A tyrosine on a strand of MJ0859, an uncharacterized protein from Methanocaldococcus jannaschii, was the landmark of the site covered by this 90-residue minibinder. Along the same stretch of the target lay a lysine, aliphatic side chains and a loop aspartate. All structures and outcomes described here were predicted, and none rests on a binding measurement.

Target sequence: MNIMRIPRLYVENAEKHEGRKVVIENGGKVIKFLDKDEEYEGDGKVLYQVIYDDFDNYVLMGTVTKDMIIEYEVGGVRQITYIKKGTKLLEIPAEGYKVYPIVDFGCRILGGHRIAALQSRKGDIRFVNTPVNGIVLFLKEVPAKRENYVFYILPEEEIKFEEE

Starting binder: MIRKRALVTFIRNGKERLIYVEIVMDDFAGKHPLFLSFFEEINGTYSMIDAFMSELDKPVKDVTNEDLKQHIRDQLRKLGIEATKIEMWN

The predicted pose of the binder on its target:
């Protein structure tokens, strides 16, 4: 099994979508997934699949602009992450002659841990560490002279629990 | 740059536990860096345990899955973990 799969991203009120849908209840709990031609009649909120690589279209100045569900597959385990509209993400840059992202999407990282390695032209290595506990949501490759990436992290302090 | 993944099984308190390993390696500037990142499965989420850097003694094209499994075993042993199975994934 190939563990590097493209995550599936679902957002509310999508102007263009891939046709697949997910129904959530309050707090982001998934009720069911729908195919393109399935209709839903009920009180759940419907989110529409969009292109995962467009993730940053739904982030404005670090803040998520639409309710979203991201479906990851990591190590044979399906992970579903809910991100509520208004959630503040942490954006961590990684820029170098060569950049080695060393974490995968949907994985939880802990403050102080390495998430990328940066290599100089001479081969010297230094690391980028996360300052917070959180979940890795997305890695954006930024056009630049050198390799340039931005990690989008969902900090644990921003995770909202509806059940207490 | 070559990216590989592995799934490790080990036993803790009589129960099977899973560790997902992200493997990144390259040949650059006369060096062969190897990065191993370890994530333990906890309640449906893989959480980072640690990330290590090492050096391969040969070009990436000559590195076998058995070489990588040995590196994984060695690093896990430093964490007090004895793998019962290491499955290399693409």
């Amino acid at each position: 099994m190939n563990i590097m799969r493209i995550p599936r991203l679902y957002v509310e009120n999508a102007e263009k979508h891939e046709g697949r849908k997910v129904v959530i209840e309050n707090g982001g709990k998934v009720i069911k997934f729908l195919d393109k031609d399935e209709e839903y009649e009920g009180d759940g909120k419907v989110l529409y699949q969009v292109i995962y690589d467009d993730f940053d279209n739904y982030v404005l100045m670090g803040t998520v602009t639409k309710d979203m569900i991201i479906e990851y597959e990591v190590g044979g385990v399906r992970q579903i992450t809910y991100i509520k509209k208004g959630t503040k993400l942490l954006e961590i840059p990684a820029e170098g002659y060569k950049v080695y992202p060393i974490v995968d999407f949907g994985c939880r990282i802990l403050g102080g841990h390495r998430i990328a390695a940066l290599q100089s032209r001479k081969g010297d290595i230094r690391f980028v560490n996360t300052p917070v506990n959180g979940i890795v949501l997305f890695l954006k490759e930024v056009p630049a002279k050198r390799e340039n990436y931005v990690f989008y992290i969902l900090p644990e302090e921003e995770i909202k629990f509806e059940e207490e | 740059m070559i990216r590989k993944r592995a799934l490790v099984t080990f036993i803790r308190n009589g129960k099977e536990r899973l560790i997902y390993v992200e493997i990144v390696m390259d040949d650059f500037a006369g060096k062969h860096p190897l990065f191993l990142s370890f994530f333990e499965e906890i309640n449906g989420t893989y959480s980072m345990i640690d990330a290590f850097m090492s050096e391969l003694d040969k070009p990436v094209k000559d590195v076998t899955n058995e070489d990588l499994k040995q590196h994984i075993r060695d690093q896990l042993r430093k964490l007090g973990i004895e793998a019962t199975k290491i499955e290399m994934w693409n």

The first design made the change P33→A in the binder's third strand, where the proline only grazed that tyrosine, target Y100, and nearby Q119. It ranked lower than the start, which remained the running best. Alanine held no steady contact, and binder K31 lost its salt bridge to target D124. The proline may have helped shape this region.

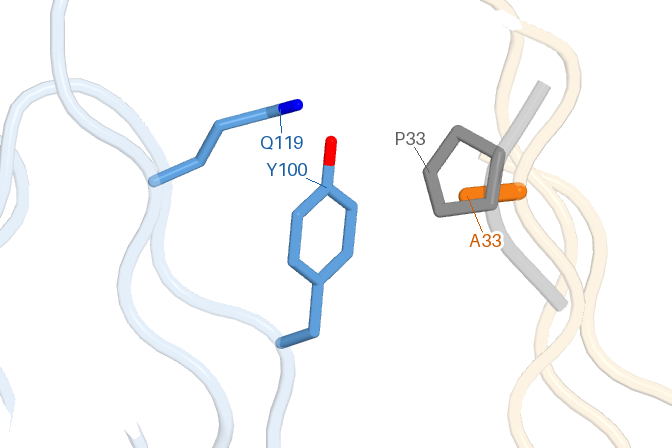
P33→A beside target Y100 and Q119, with the old side chain in gray, the new one in orange and target residues in blue. Only one of the repeated predictions is pictured each time, with dashes for its possible hydrogen bonds; only those that persist from model to model count as bonds in the text.

In the same strand, F39→V replaced a ring that lay against target V103 and C107. Predicted affinity fell sharply. Valine reached C107 but not V103, suggesting that this hydrophobic patch needed the larger side chain to cover it.

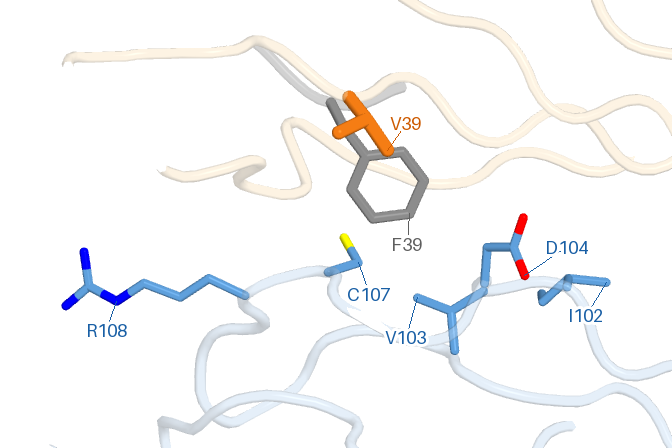
F39→V with target I102, V103, D104, C107 and R108.

D26→N altered a binder loop residue that formed a salt bridge with target K98 and both touched and hydrogen-bonded to target Y100. The ranking held about level. Asparagine gave up the salt bridge but kept the interactions with Y100, so the charge appeared dispensable.

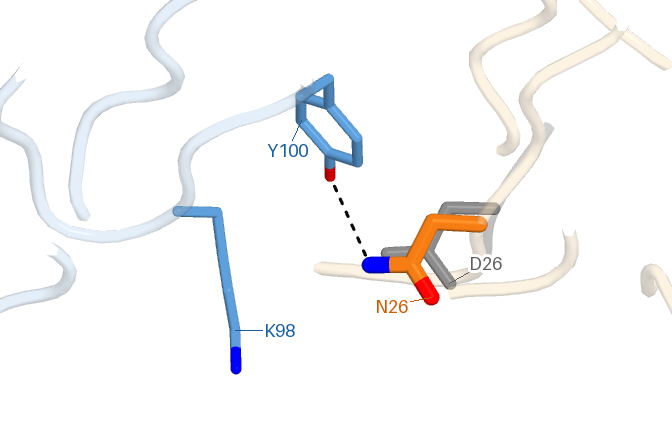
D26→N beside target K98 and Y100.

At the binder's N-terminus, M1→I exchanged a methionine resting on target Y100. This design ranked lower, although isoleucine still met Y100 and also reached target K98. Its branched, stiffer side chain may have fitted less comfortably, but the contacts gave no clear explanation.

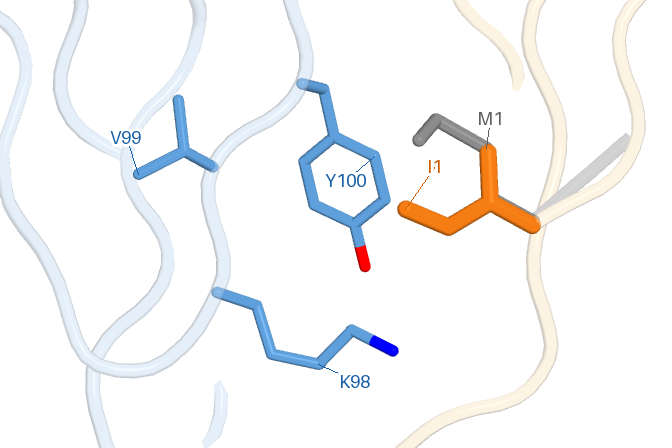
M1→I with target K98, V99 and Y100.

D26→F put an aromatic ring in place of the aspartate that engaged target K98 and Y100. The design ranked far lower. Phenylalanine touched target Y100 and I125 but made neither polar interaction, and binder V24 and F28 lost contact with target Y100 and Y97, respectively. Since asparagine had been tolerated, the missing hydrogen bond or the added bulk was a likelier cause than the missing charge.

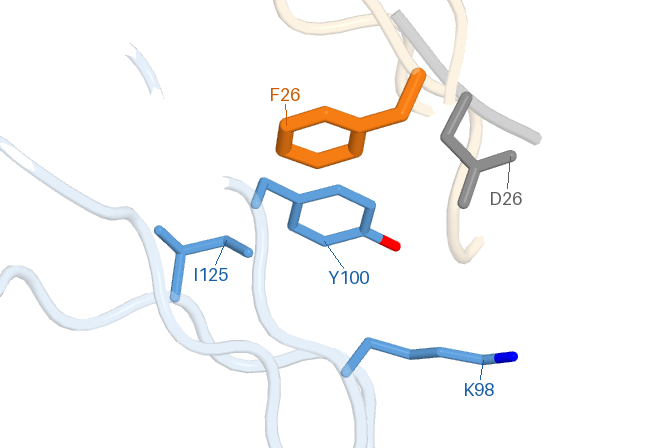
D26→F among target K98, Y100 and I125.

In the fourth strand, Y46→W enlarged a ring that covered target V74, G75 and V77 and hydrogen-bonded to the G75 backbone. Predicted affinity stayed much the same. Tryptophan bonded to the V74 backbone instead, still touched both valines and kept the main-chain pairing with target R108, apparently an even trade.

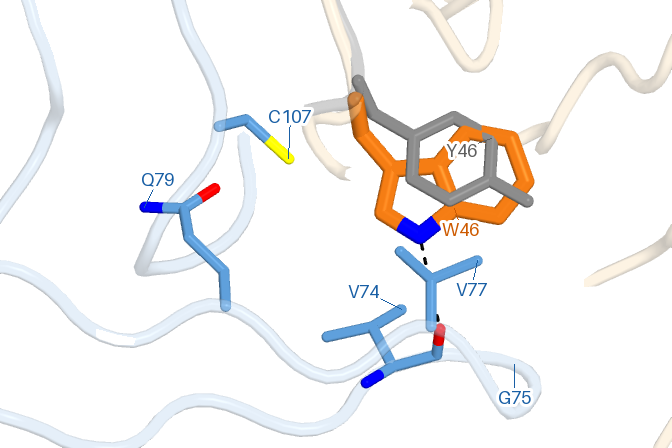
Y46→W with target V74, G75, V77, Q79 and C107.

Next door, T45→Y replaced a threonine that brushed target Q79, G106 and R108. The design ranked alongside the running best. Tyrosine leaned on R108 and hydrogen-bonded to it, but binder Y46 lost its bond to target G75, and binder F28 lost target Y97 and R121. These losses may have offset the gain.

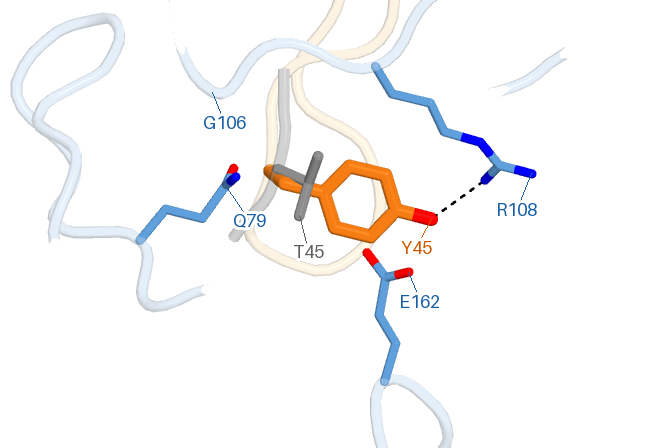
T45→Y near target Q79, G106 and R108.

Y20→K, in the second strand, removed a tyrosine that contacted target I3, V74, G75 and D104 and hydrogen-bonded to the last. The ranking hardly moved. Lysine kept only the V74 contact and formed no salt bridge with D104, so the tyrosine probably contributed less than its broad footprint implied.

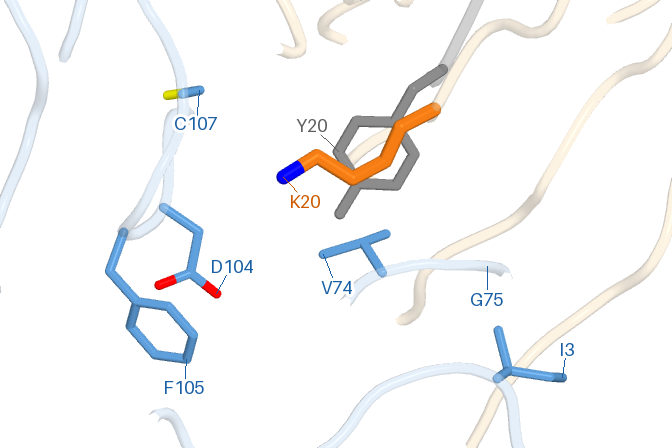
Y20→K with target I3, V74, G75 and D104.

P33→V placed a branched side chain where proline skimmed target Y100 and Q119. Predicted affinity was essentially unchanged. Valine retained those light contacts, perhaps because it filled space that alanine could not. Binder K31 again lost its salt bridge, making that loss a poor explanation for the alanine result.

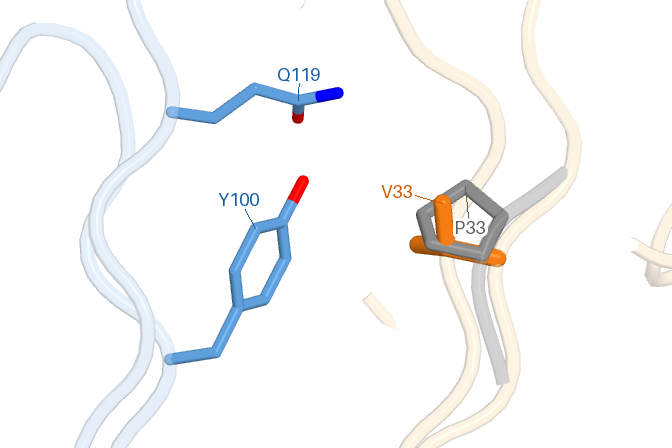
P33→V beside target Y100 and Q119.

Near the binder's C-terminus, W89→L trimmed a loop tryptophan lying against target M1, I3 and G75. The design ranked slightly higher and replaced the start as the running best. Leucine touched only I3. A smaller group may have sat more easily beside the target's N-terminus, though the contacts alone did not account for the gain.

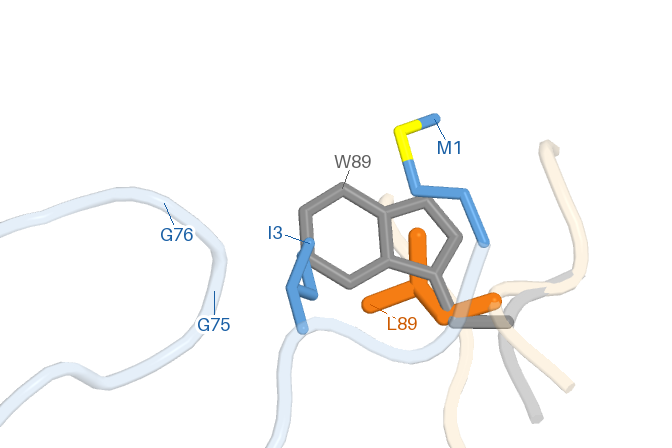
W89→L with target M1, I3, G75 and G76.

With L89 carried forward, D26→F again replaced the aspartate paired with target K98 and Y100. Predicted affinity fell steeply. The ring met target Y100 and I125 without the hydrogen bond, and this time the binder shifted on the target, strengthening the inference that this position needed a small polar group.

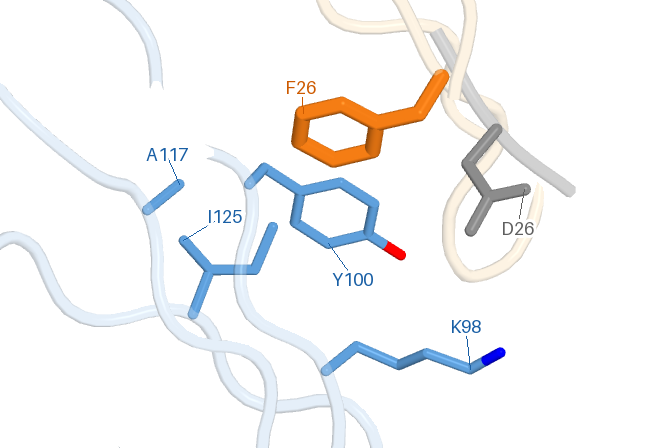
D26→F with target K98, Y100, A117 and I125.

Y46→W was also repeated on this background, where the tyrosine sat over target V74, G75 and V77. The ranking showed no real difference. Tryptophan touched all of these plus target C107 and bonded to the V74 backbone, while binder Y20 lost its hold on target D104. Either aromatic seemed able to serve this patch.

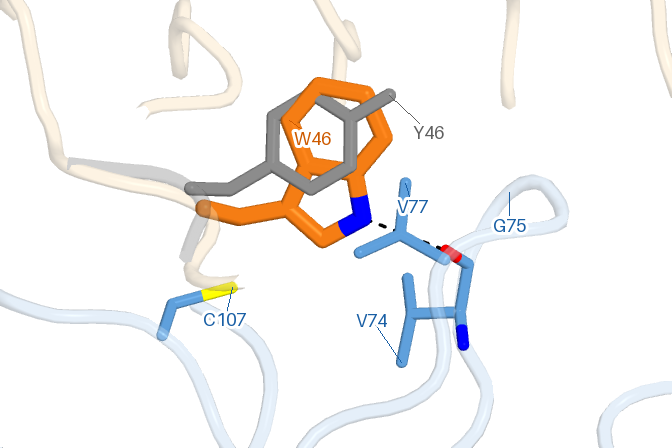
Y46→W against target V74, G75, V77 and C107.

In the third strand, E41→L replaced a glutamate that scarcely reached target V77. Predicted affinity rose slightly, and the change joined the running best. Leucine settled against V77 with no other contacts altered, consistent with a nonpolar side chain suiting a valine surface better than a carboxylate, which prefers to stay hydrated.

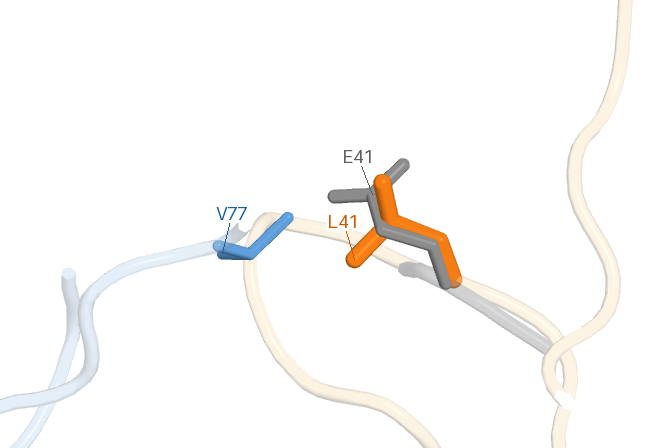
E41→L beside target V77.

E22→V changed a second-strand glutamate that lay close to another acid, target D104. The design ranked higher and became the running best. Valine rested against D104, while binder R3 gained a salt bridge to that aspartate and a hydrogen bond to the target V103 backbone. Binder Y20 also reached target C107. Relief of charge repulsion was the likely cause, since it would let the two surfaces approach more easily.

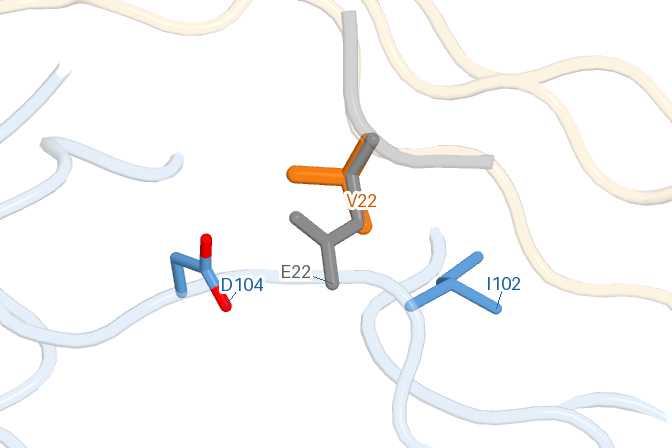
E22→V with target I102 and D104.

L41→Y exchanged the leucine on target V77 for an aromatic residue. Predicted affinity held steady, and leucine stayed. Tyrosine made the same contact, suggesting that its extra size added little once the valine was covered.

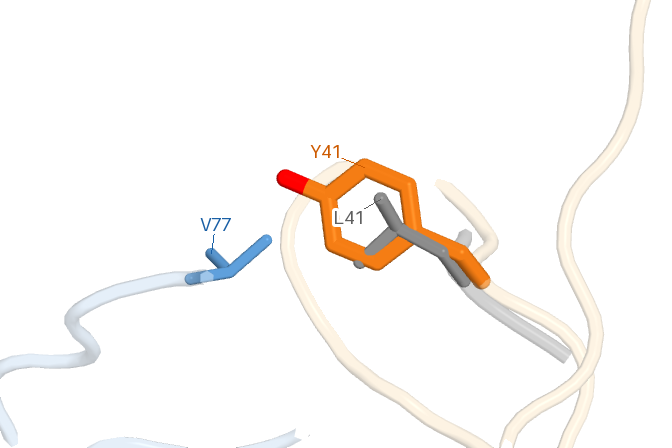
L41→Y next to target V77.

In the first strand, R3→I removed the arginine that paired with target D104 and bonded to the backbone of target P101 and V103. The design ranked about the same, even though isoleucine made no lasting contact. The arginine's bonds may only just have repaid the cost of shedding water, which would also make them an unlikely source of the gain from E22→V.

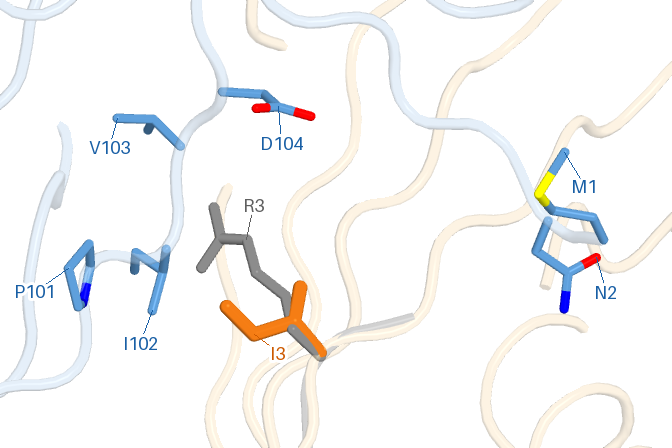
R3→I near target P101, I102, V103 and D104.

G44→Y added a ring to a binder loop in faint contact with target V77 and Q79. Predicted affinity neither rose nor fell appreciably. Tyrosine merely skirted those residues and target R78, and probably remained mostly in solvent.

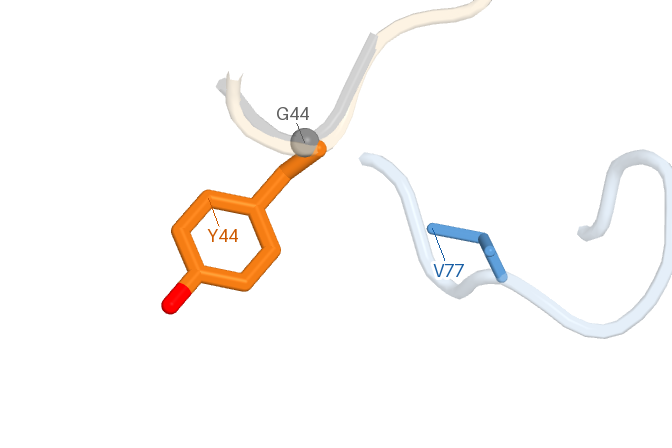
G44→Y near target V77.

M48→W replaced a fourth-strand methionine that touched target H113 and paired its backbone with target R108. The design ranked level with the running best and was not kept. Tryptophan preserved both interactions and added target I109 and L110. Why the wider contact brought no benefit was unclear.

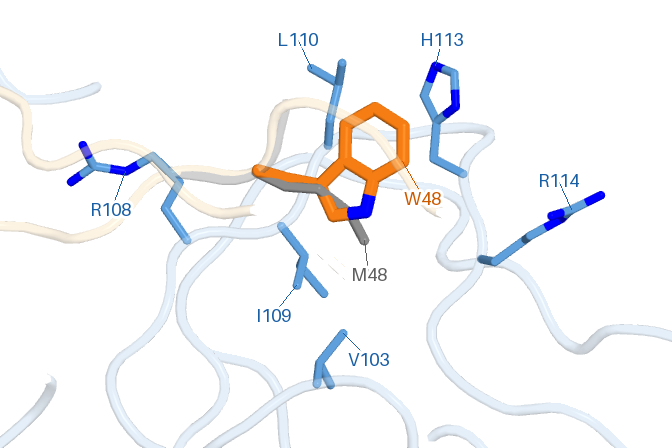
M48→W with target R108, I109, L110 and H113.

The best design overall carried E22→V + E41→L + W89→L. It ranked far higher than the start, and its interface was predicted with confidence.

Final binder: MIRKRALVTFIRNGKERLIYVVIVMDDFAGKHPLFLSFFELINGTYSMIDAFMSELDKPVKDVTNEDLKQHIRDQLRKLGIEATKIEMLN

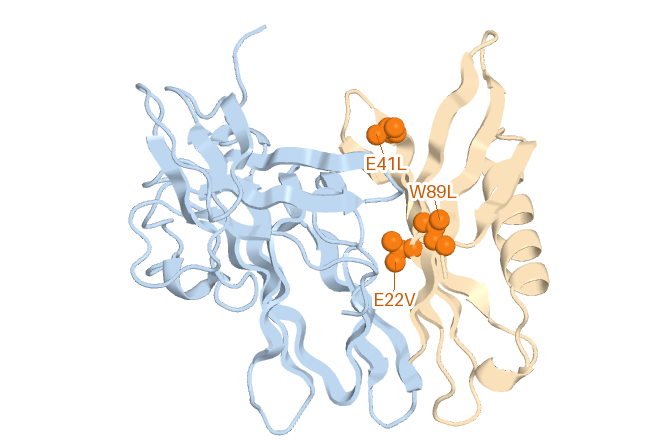
The whole final complex, with the target in pale blue, the binder in pale orange and the side chains that differ from the start as orange spheres.

Taken together, the predictions favored a large hydrophobic side chain, here phenylalanine, at binder position 39 to span target V103 and C107, and a small hydrogen-bonding one, aspartate or asparagine, at 26 beside target Y100. They preferred uncharged side chains to glutamate in two places: valine at 22 facing target D104, and leucine or tyrosine at 41 over target V77. Leucine had a slight edge over tryptophan at 89, while tyrosine and tryptophan served equally at 46. In the modelled interface, binder F35 and M53 also covered target I125 and F127, and the fourth strand paired with the target R108 backbone, although no design tested these features directly.

The changes to avoid, by these predictions, were an acid next to target D104, a bulky ring at binder position 26, a short side chain at 39, alanine at 33 and isoleucine at 1. Larger aromatics at 44, 45 and 48 left predicted affinity about where it was, so matching the local chemistry appeared to matter more than enlarging the interface.